# Designing a minibinder for a HigA family antidote protein

This site poses a problem of mixed chemistry: a row of glutamates lies beside a patch of aliphatic and aromatic side chains. A binder must cover the greasy surface without stranding the neighboring charges away from water. The target is a bacterial HigA family addiction module antidote protein, and the binder is a helical protein of 64 residues. All structures and outcomes here are a model's predictions, plausible but untested by experiment.

Target sequence: MFRRAVHPGEILQGELAELDVTPTEFARQVDVPPNRVSQIIAGKRSVTSDTALRFGHWFGVDPQFWLNLQAQFDLAAAEESVGAAVRALPTAPNLS

Starting binder: DDLLDEVRRILRLARRRKGIPIRTTMRLIYHLIMNGDYSDEALREAAREYADNPEAIEEILEEA

Predicted starting complex, target first:
């Protein structure tokens, strides 16, 4: 079983709360619709490359950090959905 | 959940009390999430690798 999945929105929400910056003001500063930020925080919308660039710039972190958090979350969700079926499939010759 | 929340609390204190920049604390929590280890020792090791002043993290951990 994969570890607890952490959506990048959960991290975003926590950091904004610490800085006392509302999601609406953050959305204004990174020039995206406020609904996009609220949906990301709620875990309903993925962080895309465009969004990762904007968030990375604002926070002063590598945009890849946001994409990697999203990828880990997506993989955990896929594991829950299809993991057992995938493990039943064959592997390439000579892997084990 | 409780372990991740505790790491967040420690990193908030590091920002507020020791002036650790947001960039650094975000990289630390990212590292812990990607490795799935939220222990104090994991945080110490990450701080030694990624923070300019890892002893600030140690001081917060000792105060907590």
């Amino acid at each position: 079983m994969f570890r607890r999945a952490v959506h990048p929105g959960e991290i975003l929400q926590g950091e904004l709360a610490e800085l006392d910056v509302t999601p609406t003001e953050f959305a204004r500063q990174v020039d995206v619709p406020p609904n996009r930020v609220s949906q990301i925080i709620a875990g309903k919308r993925s962080v895309t490359s465009d969004t990762a660039l904007r968030f990375g710039h604002w926070f002063g972190v590598d945009p890849q950090f946001w994409l990697n958090l999203q990828a880990q979350f997506d993989l955990a969700a896929a594991e829950e959905s299809v993991g057992a079926a995938v493990r039943a499939l064959p592997t390439a010759p000579n892997l084990s | 959940d409780d372990l991740l929340d505790e790491v967040r609390r420690i990193l908030r204190l590091a920002r507020r009390r020791k002036g650790i920049p947001i960039r650094t604390t975000m990289r630390l929590i990212y590292h812990l999430i990607m490795n799935g280890d939220y222990s104090d020792e994991a945080l110490r090791e990450a701080a030694r690798e990624y923070a300019d002043n890892p002893e600030a993290i140690e001081e917060i951990l000792e105060e907590a």

At the outset, the binder's first helix presents arginines to the target's Glu10, Glu15 and Glu18. Its second helix lays Met26, Tyr30, Ile33 and Met34 across the hydrophobic patch. Each candidate is made from the best design so far, the incumbent, and compared with it.

## The first helix and the acidic row

What does R8Y, in the binder's first helix, do to the complex?

Result: The candidate performs about as well as the incumbent in silico, and is not kept. Arg8 packs against the target's Glu10, forming a salt bridge and a hydrogen bond to its backbone. Tyrosine gives these up and rests on the target's Ile11, so hydrophobic contact may make up for the lost polar bonds.

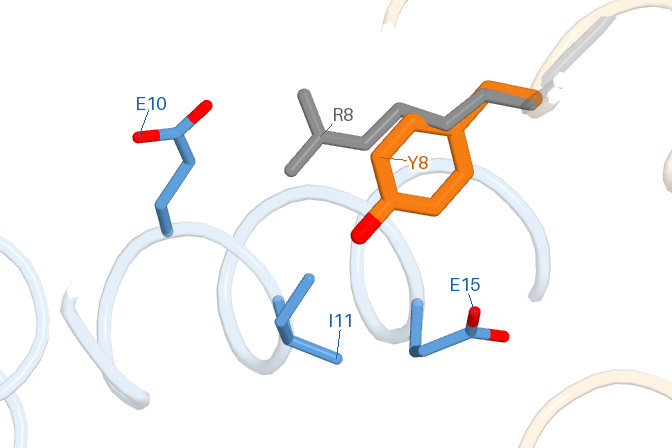
R8Y near the target's Glu10, Ile11 and Glu15, with the old side chain gray, the new one orange and target residues blue. Each close-up shows one of several predicted models, with close polar atoms joined by dashes; the text goes by what most predictions agree on, which may be fewer bonds.

How does the binder fare with R15Q in its first helix and N35L in its second?

Result: By the model, it is less likely to bind, and the incumbent stays. Arg15 forms a salt bridge with the target's Glu15 and leans on Glu18, while Asn35 has no lasting contact. The candidate cannot be placed reliably on the target. Losing a positive charge beside these acids is a plausible cause, though the mutations are not tested separately.

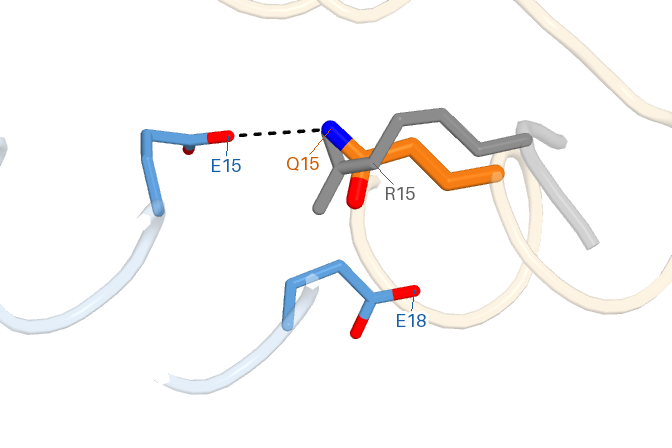
R15Q beside the target's Glu15 and Glu18.

## The second helix and the hydrophobic patch

What follows from R23K, early in the binder's second helix?

Result: Predicted stability is essentially unchanged, and Arg23 remains. Arginine and lysine both just graze the target's Phe59, Gly60 and Val61. The swap preserves the charge at a peripheral position, which probably explains the indifference.

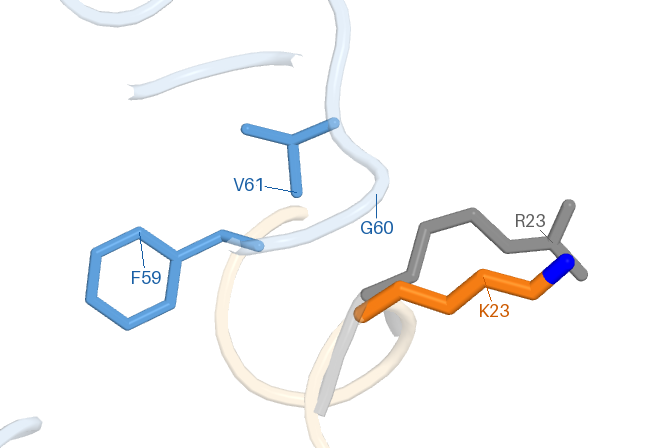
R23K near the target's Phe59, Gly60 and Val61.

And Y30L, in the middle of that helix?

Result: The model rates it level with the incumbent, so it is set aside. Tyr30 lies against the target's Phe65, Asn68 and Leu69 and hydrogen-bonds to Asn68. Leucine covers the same residues without the bond, suggesting that the aromatic ring is not essential.

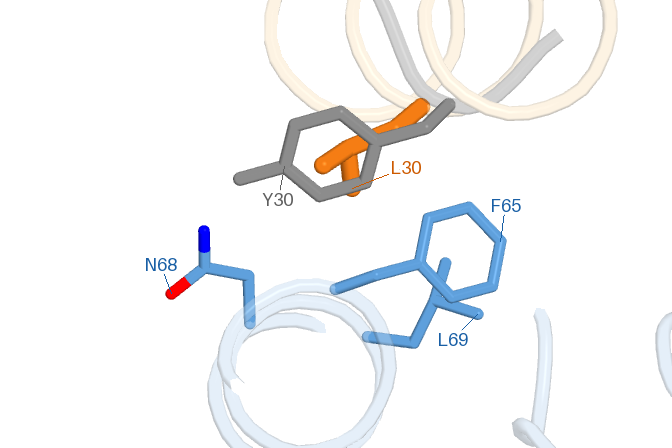
Y30L against the target's Phe65, Asn68 and Leu69.

## The acidic row and the edges of the interface

What happens when the binder's first helix takes both R8Q and R15F?

Result: The pair is predicted to destabilize the complex and is dropped. It removes the arginines that pair with the target's Glu10 and Glu15, and the model finds no dependable binding arrangement. Since position 8 tolerates tyrosine, suspicion leans toward losing Arg15, but glutamine at 8 or the combined loss of charge could also matter.

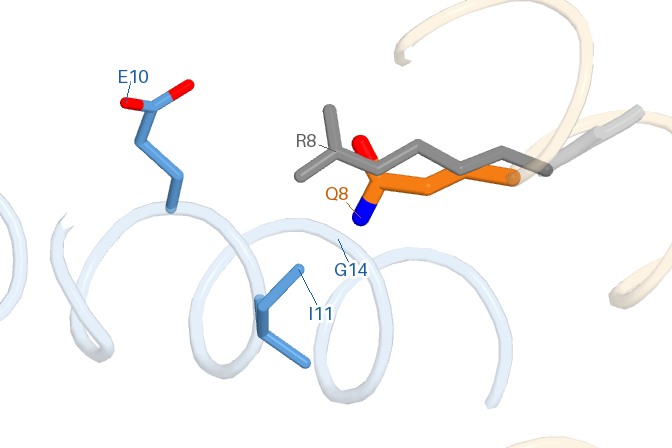
R8Q near the target's Glu10, Ile11 and Gly14.

How does N35A, late in the binder's second helix, compare?

Result: It ties with the incumbent in silico and is not adopted. Neither asparagine nor alanine keeps in touch with the target, so trimming this side chain appears to cost nothing.

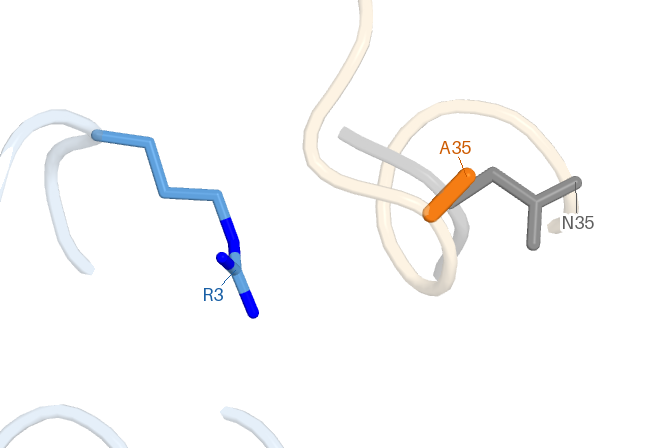
N35A with the target's Arg3.

What is the effect of D1T, at the binder's amino terminus?

Result: The candidate is about as likely to bind, by the model, and Asp1 stays. Threonine removes a negative charge, which might seem useful against an acidic site. However, neither residue engages the target, and the charge is probably too remote to matter.

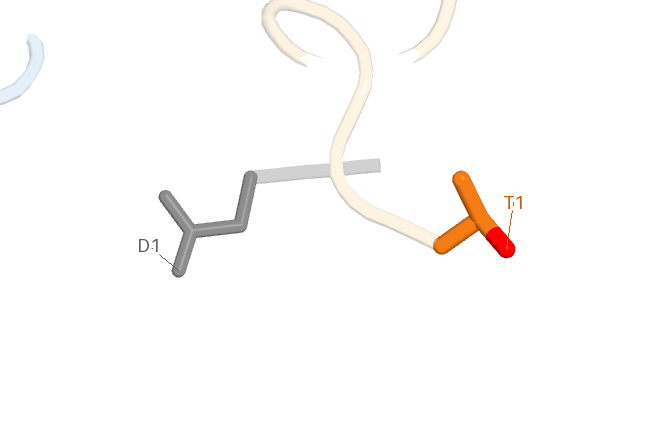
D1T with the old binder laid onto the new pose and no target residue close enough to be drawn.

What about R8M, in the binder's first helix?

Result: No real difference is predicted, and the incumbent holds. Methionine abandons arginine's bonds to the target's Glu10 and settles against Gly14, where the absence of a side chain leaves the helix surface exposed. As with tyrosine, nonpolar packing seems an adequate substitute.

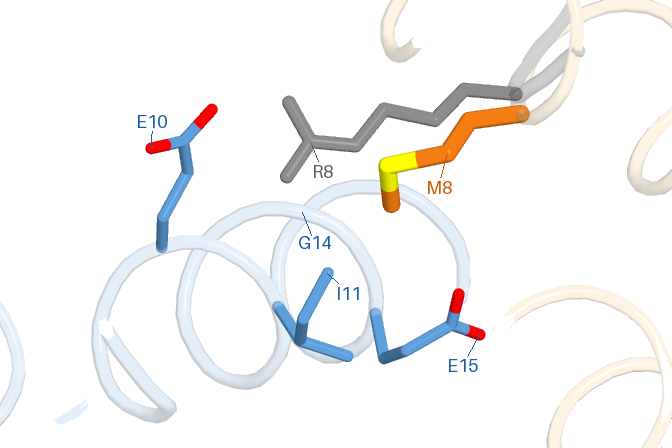
R8M among the target's Glu10, Ile11, Gly14 and Glu15.

Where does N35Q leave the binder's second helix?

Result: In silico the design is neither better nor worse, so Asn35 is retained. Glutamine carries the same amide on a longer arm, yet it too finds no stable partner on the target. Together with alanine, it suggests that this position contributes little to the interface.

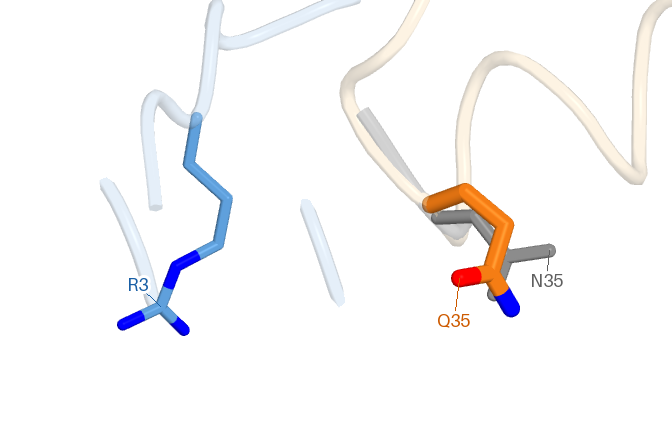
N35Q with the target's Arg3.

## Around the target's Glu15 and Glu18

What does I22R, near the start of the binder's second helix, bring about?

Result: This mutation is predicted to stabilize the complex, and the candidate becomes the incumbent. Ile22 touches only the target's Leu19. Arginine keeps that contact and adds salt bridges to Glu15 and Glu18. Its hydrocarbon stem and charged tip appear well matched to a spot where greasy surface meets acid.

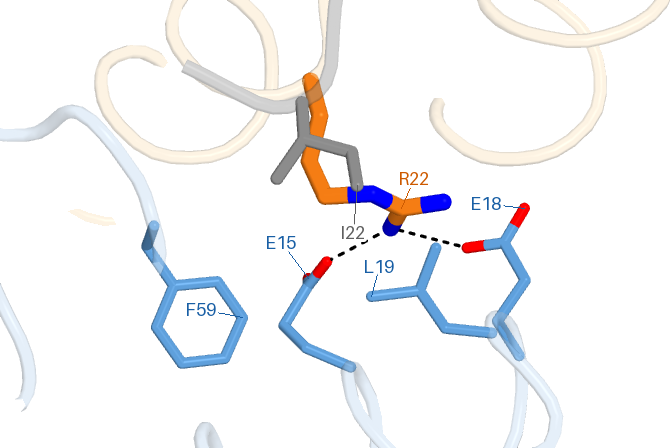
I22R among the target's Glu15, Glu18, Leu19 and Phe59.

How does R15H in the binder's first helix fare alongside Y38F in a loop?

Result: The candidate underperforms in silico, leaving the I22R design in place. In that incumbent, Arg15 bridges to the target's Glu18 and Tyr38 rests on the target's Arg3. Neither replacement holds a contact. Elsewhere, the binder's Asp2 gains a salt bridge to the target's Arg4 and the binder's Arg22 packs against Glu18, evidently without making up the loss. Histidine is shorter than arginine and mostly neutral, so probably a poor partner for glutamate, but Y38F may share the blame.

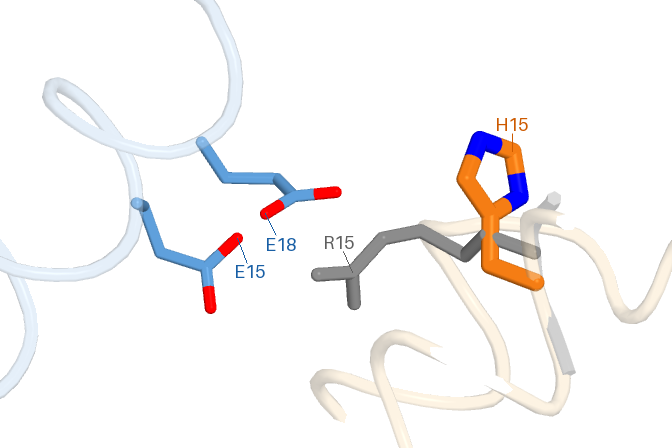
R15H beside the target's Glu15 and Glu18.

## The target's amino-terminal stretch and the rim of the patch

What comes of L4Y in the binder's first helix together with Y50F in its third?

Result: By the model, this candidate is more likely to bind, and both mutations are carried forward. Leu4 contacts only the target's Val6. Tyrosine spreads over the target's Arg4, Val6 and Glu10 and hydrogen-bonds to Glu10, its ring and hydroxyl suiting this mixed surface. Position 50 stays out of contact with either side chain.

Other contacts appear too: the binder's Asp2 pairs with the target's Arg4, its Arg15 packs against Glu18, and its Ile29 meets Ile11. Tyr4 offers the more visible explanation, but an effect of Phe50 on the binder's own fold cannot be excluded.

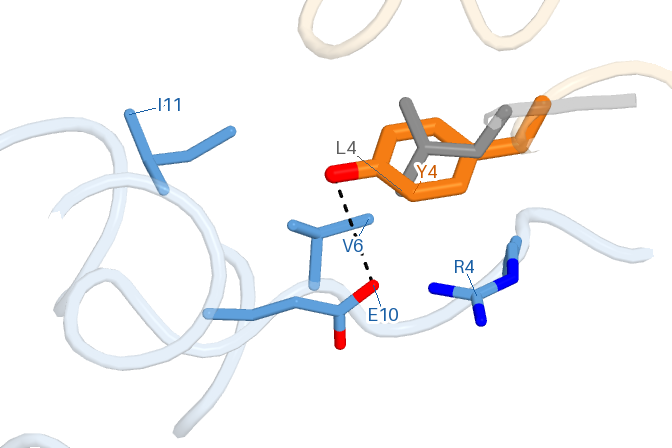
L4Y among the target's Arg4, Val6, Glu10 and Ile11.

What does the model make of M34L, late in the binder's second helix?

Result: It predicts a destabilized complex, so Met34 stays. Methionine stretches across the target's Asn68, Leu69 and Gln72, whereas leucine reaches only Gln72. The binder's neighboring Ile33 also loses touch with the target's Ile11. Both side chains are hydrophobic, so the likely difference is shape: leucine is shorter, branched and less able to follow the surface.

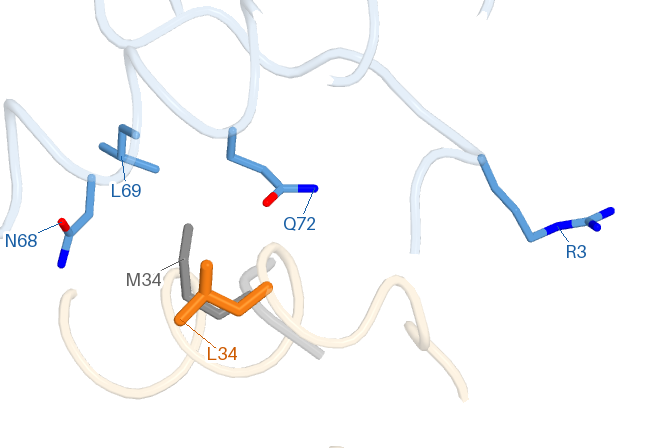
M34L near the target's Arg3, Asn68, Leu69 and Gln72.

## Charge along both helices

How does the complex respond to R15E in the binder's first helix?

Result: The candidate underperforms by a wide margin in silico and is discarded. Arg15 bridges to the target's Glu15 and Glu18, and the mutation puts a negative charge close to both. The binder's Arg22 also loses its salt bridge to Glu18, and its Tyr4 stops packing against Glu10. The binder's Arg8 picks up the target's Glu15, but that does not rescue the design. Attraction turned into repulsion is the natural reading, and here position 15 is changed alone.

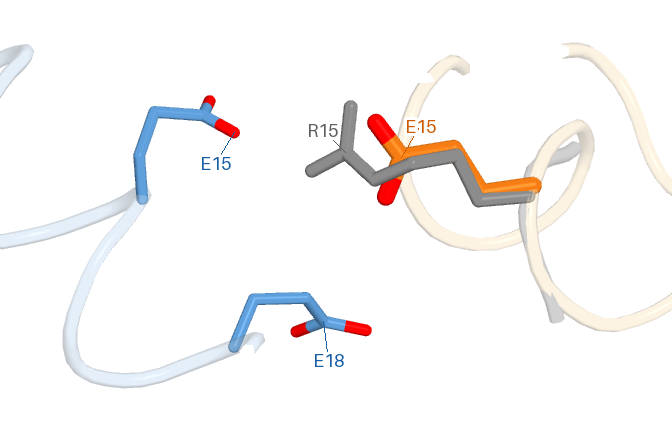
The binder's R15E beside the target's Glu15 and Glu18.

How does Y30E, midway along the binder's second helix, turn out?

Result: It outperforms the incumbent in silico and takes its place. Like tyrosine, glutamate packs against the target's Phe65 and hydrogen-bonds to Asn68. It no longer packs against Asn68 or Leu69, and the binder's Met34 loses Leu69 too. These contacts do not explain the gain. With the leucine candidate, they do suggest that this position needs no large ring, and that it can accept an acid away from the target's acidic row.

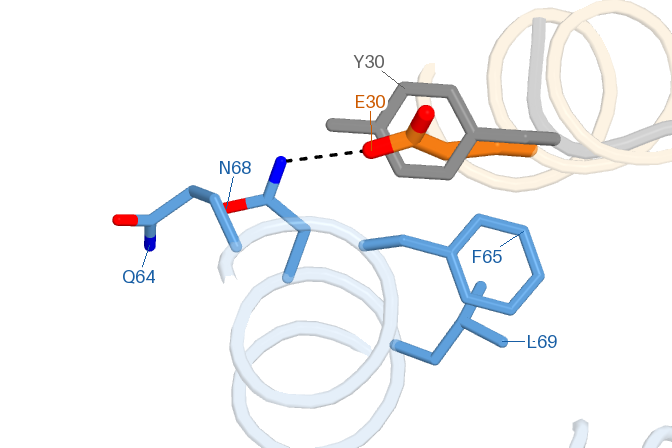
Y30E near the target's Gln64, Phe65, Asn68 and Leu69.

## Around the target's Ile11

What happens with I33W in the binder's second helix and Y38D in the following loop?

Result: The combination is predicted to destabilize the complex severely and is not kept. Tryptophan touches the same target residues as isoleucine: Val6, Ile11 and Leu69. Tyr38 only brushes the target's Arg4 and Val6, and aspartate makes no persistent contact. Meanwhile, the binder's Tyr4 loses its packing on the target's Arg4 and its hydrogen bond to Glu10, and the binder's Arg8 leaves Ile11. The bulky indole may wedge the first helix away, or losing Tyr38 may unsettle the binder's fold; this candidate cannot distinguish the two.

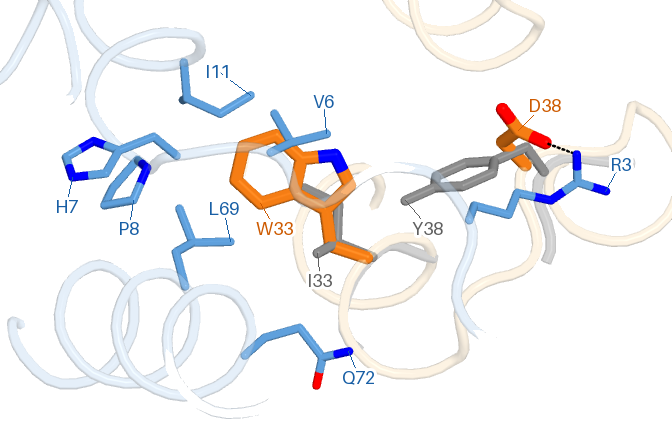
I33W and Y38D with the target's Arg3, Val6, His7, Pro8, Ile11, Leu69 and Gln72.

What is the outcome of R8M combined with I20G, in the loop between the binder's first two helices?

Result: By the model, the candidate is far less likely to bind, and the incumbent remains. Arg8 now rests on the target's Ile11, while Ile20 has no regular target contact. With both changed, no trustworthy placement emerges. R8M alone is neutral in the starting design, which hints that glycine loosens the turn holding the helices in position. The surrounding design has changed since that comparison, however, so neither mutation can be singled out.

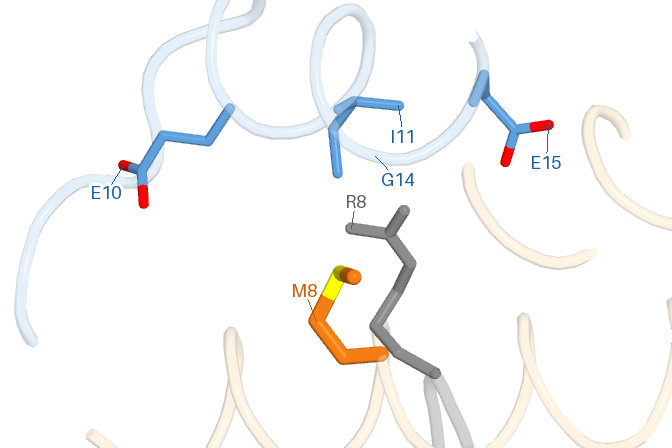
R8M near the target's Glu10, Ile11, Gly14 and Glu15.

## What the target asks of a binder

The best design carries L4Y, I22R, Y30E and Y50F. It far outperforms the starting binder in silico, and its interface is modelled with confidence.

Final binder: DDLYDEVRRILRLARRRKGIPRRTTMRLIEHLIMNGDYSDEALREAAREFADNPEAIEEILEEA

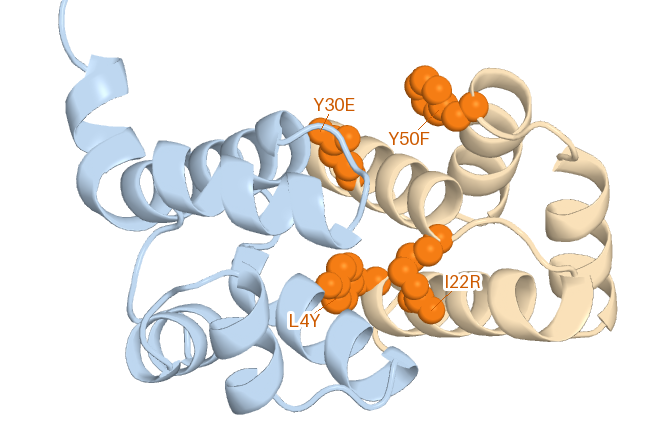
The whole final complex, with the target pale blue, the binder pale orange and side chains that differ from the start as orange spheres.

The predictions favor long, positive side chains around the target's Glu15 and Glu18. The binder's Arg15 and Arg22 bridge to both, supported at Glu18 by Arg12 and Arg16. Every candidate lacking Arg15 does worse, and an acid there is especially unfavorable.

On the hydrophobic patch, they favor flexible or moderately sized nonpolar residues. The binder's Met26 covers the target's Phe59, Val61, Phe65 and Trp66, though no candidate varies it. Ile29 meets Ile11, and Ile33 meets Val6, Ile11 and Leu69. Met34 lies on Asn68 and Gln72, with a backbone hydrogen bond to the target's Arg3, and is preferred to leucine.

At the margins, the favored design has polar groups with specific partners: the binder's Tyr4 with Glu10, Glu30 with Asn68, and Asp2 with the target's Arg4. Binder positions 1, 8, 23 and 35 tolerate the single mutations tried without benefiting. Tryptophan at 33, glycine at 20 and replacements for Tyr38 deserve caution, although each appears only alongside another mutation. The clearest things the predictions advise against are negative charge facing the target's Glu15 and Glu18, and loss of reach at binder position 34.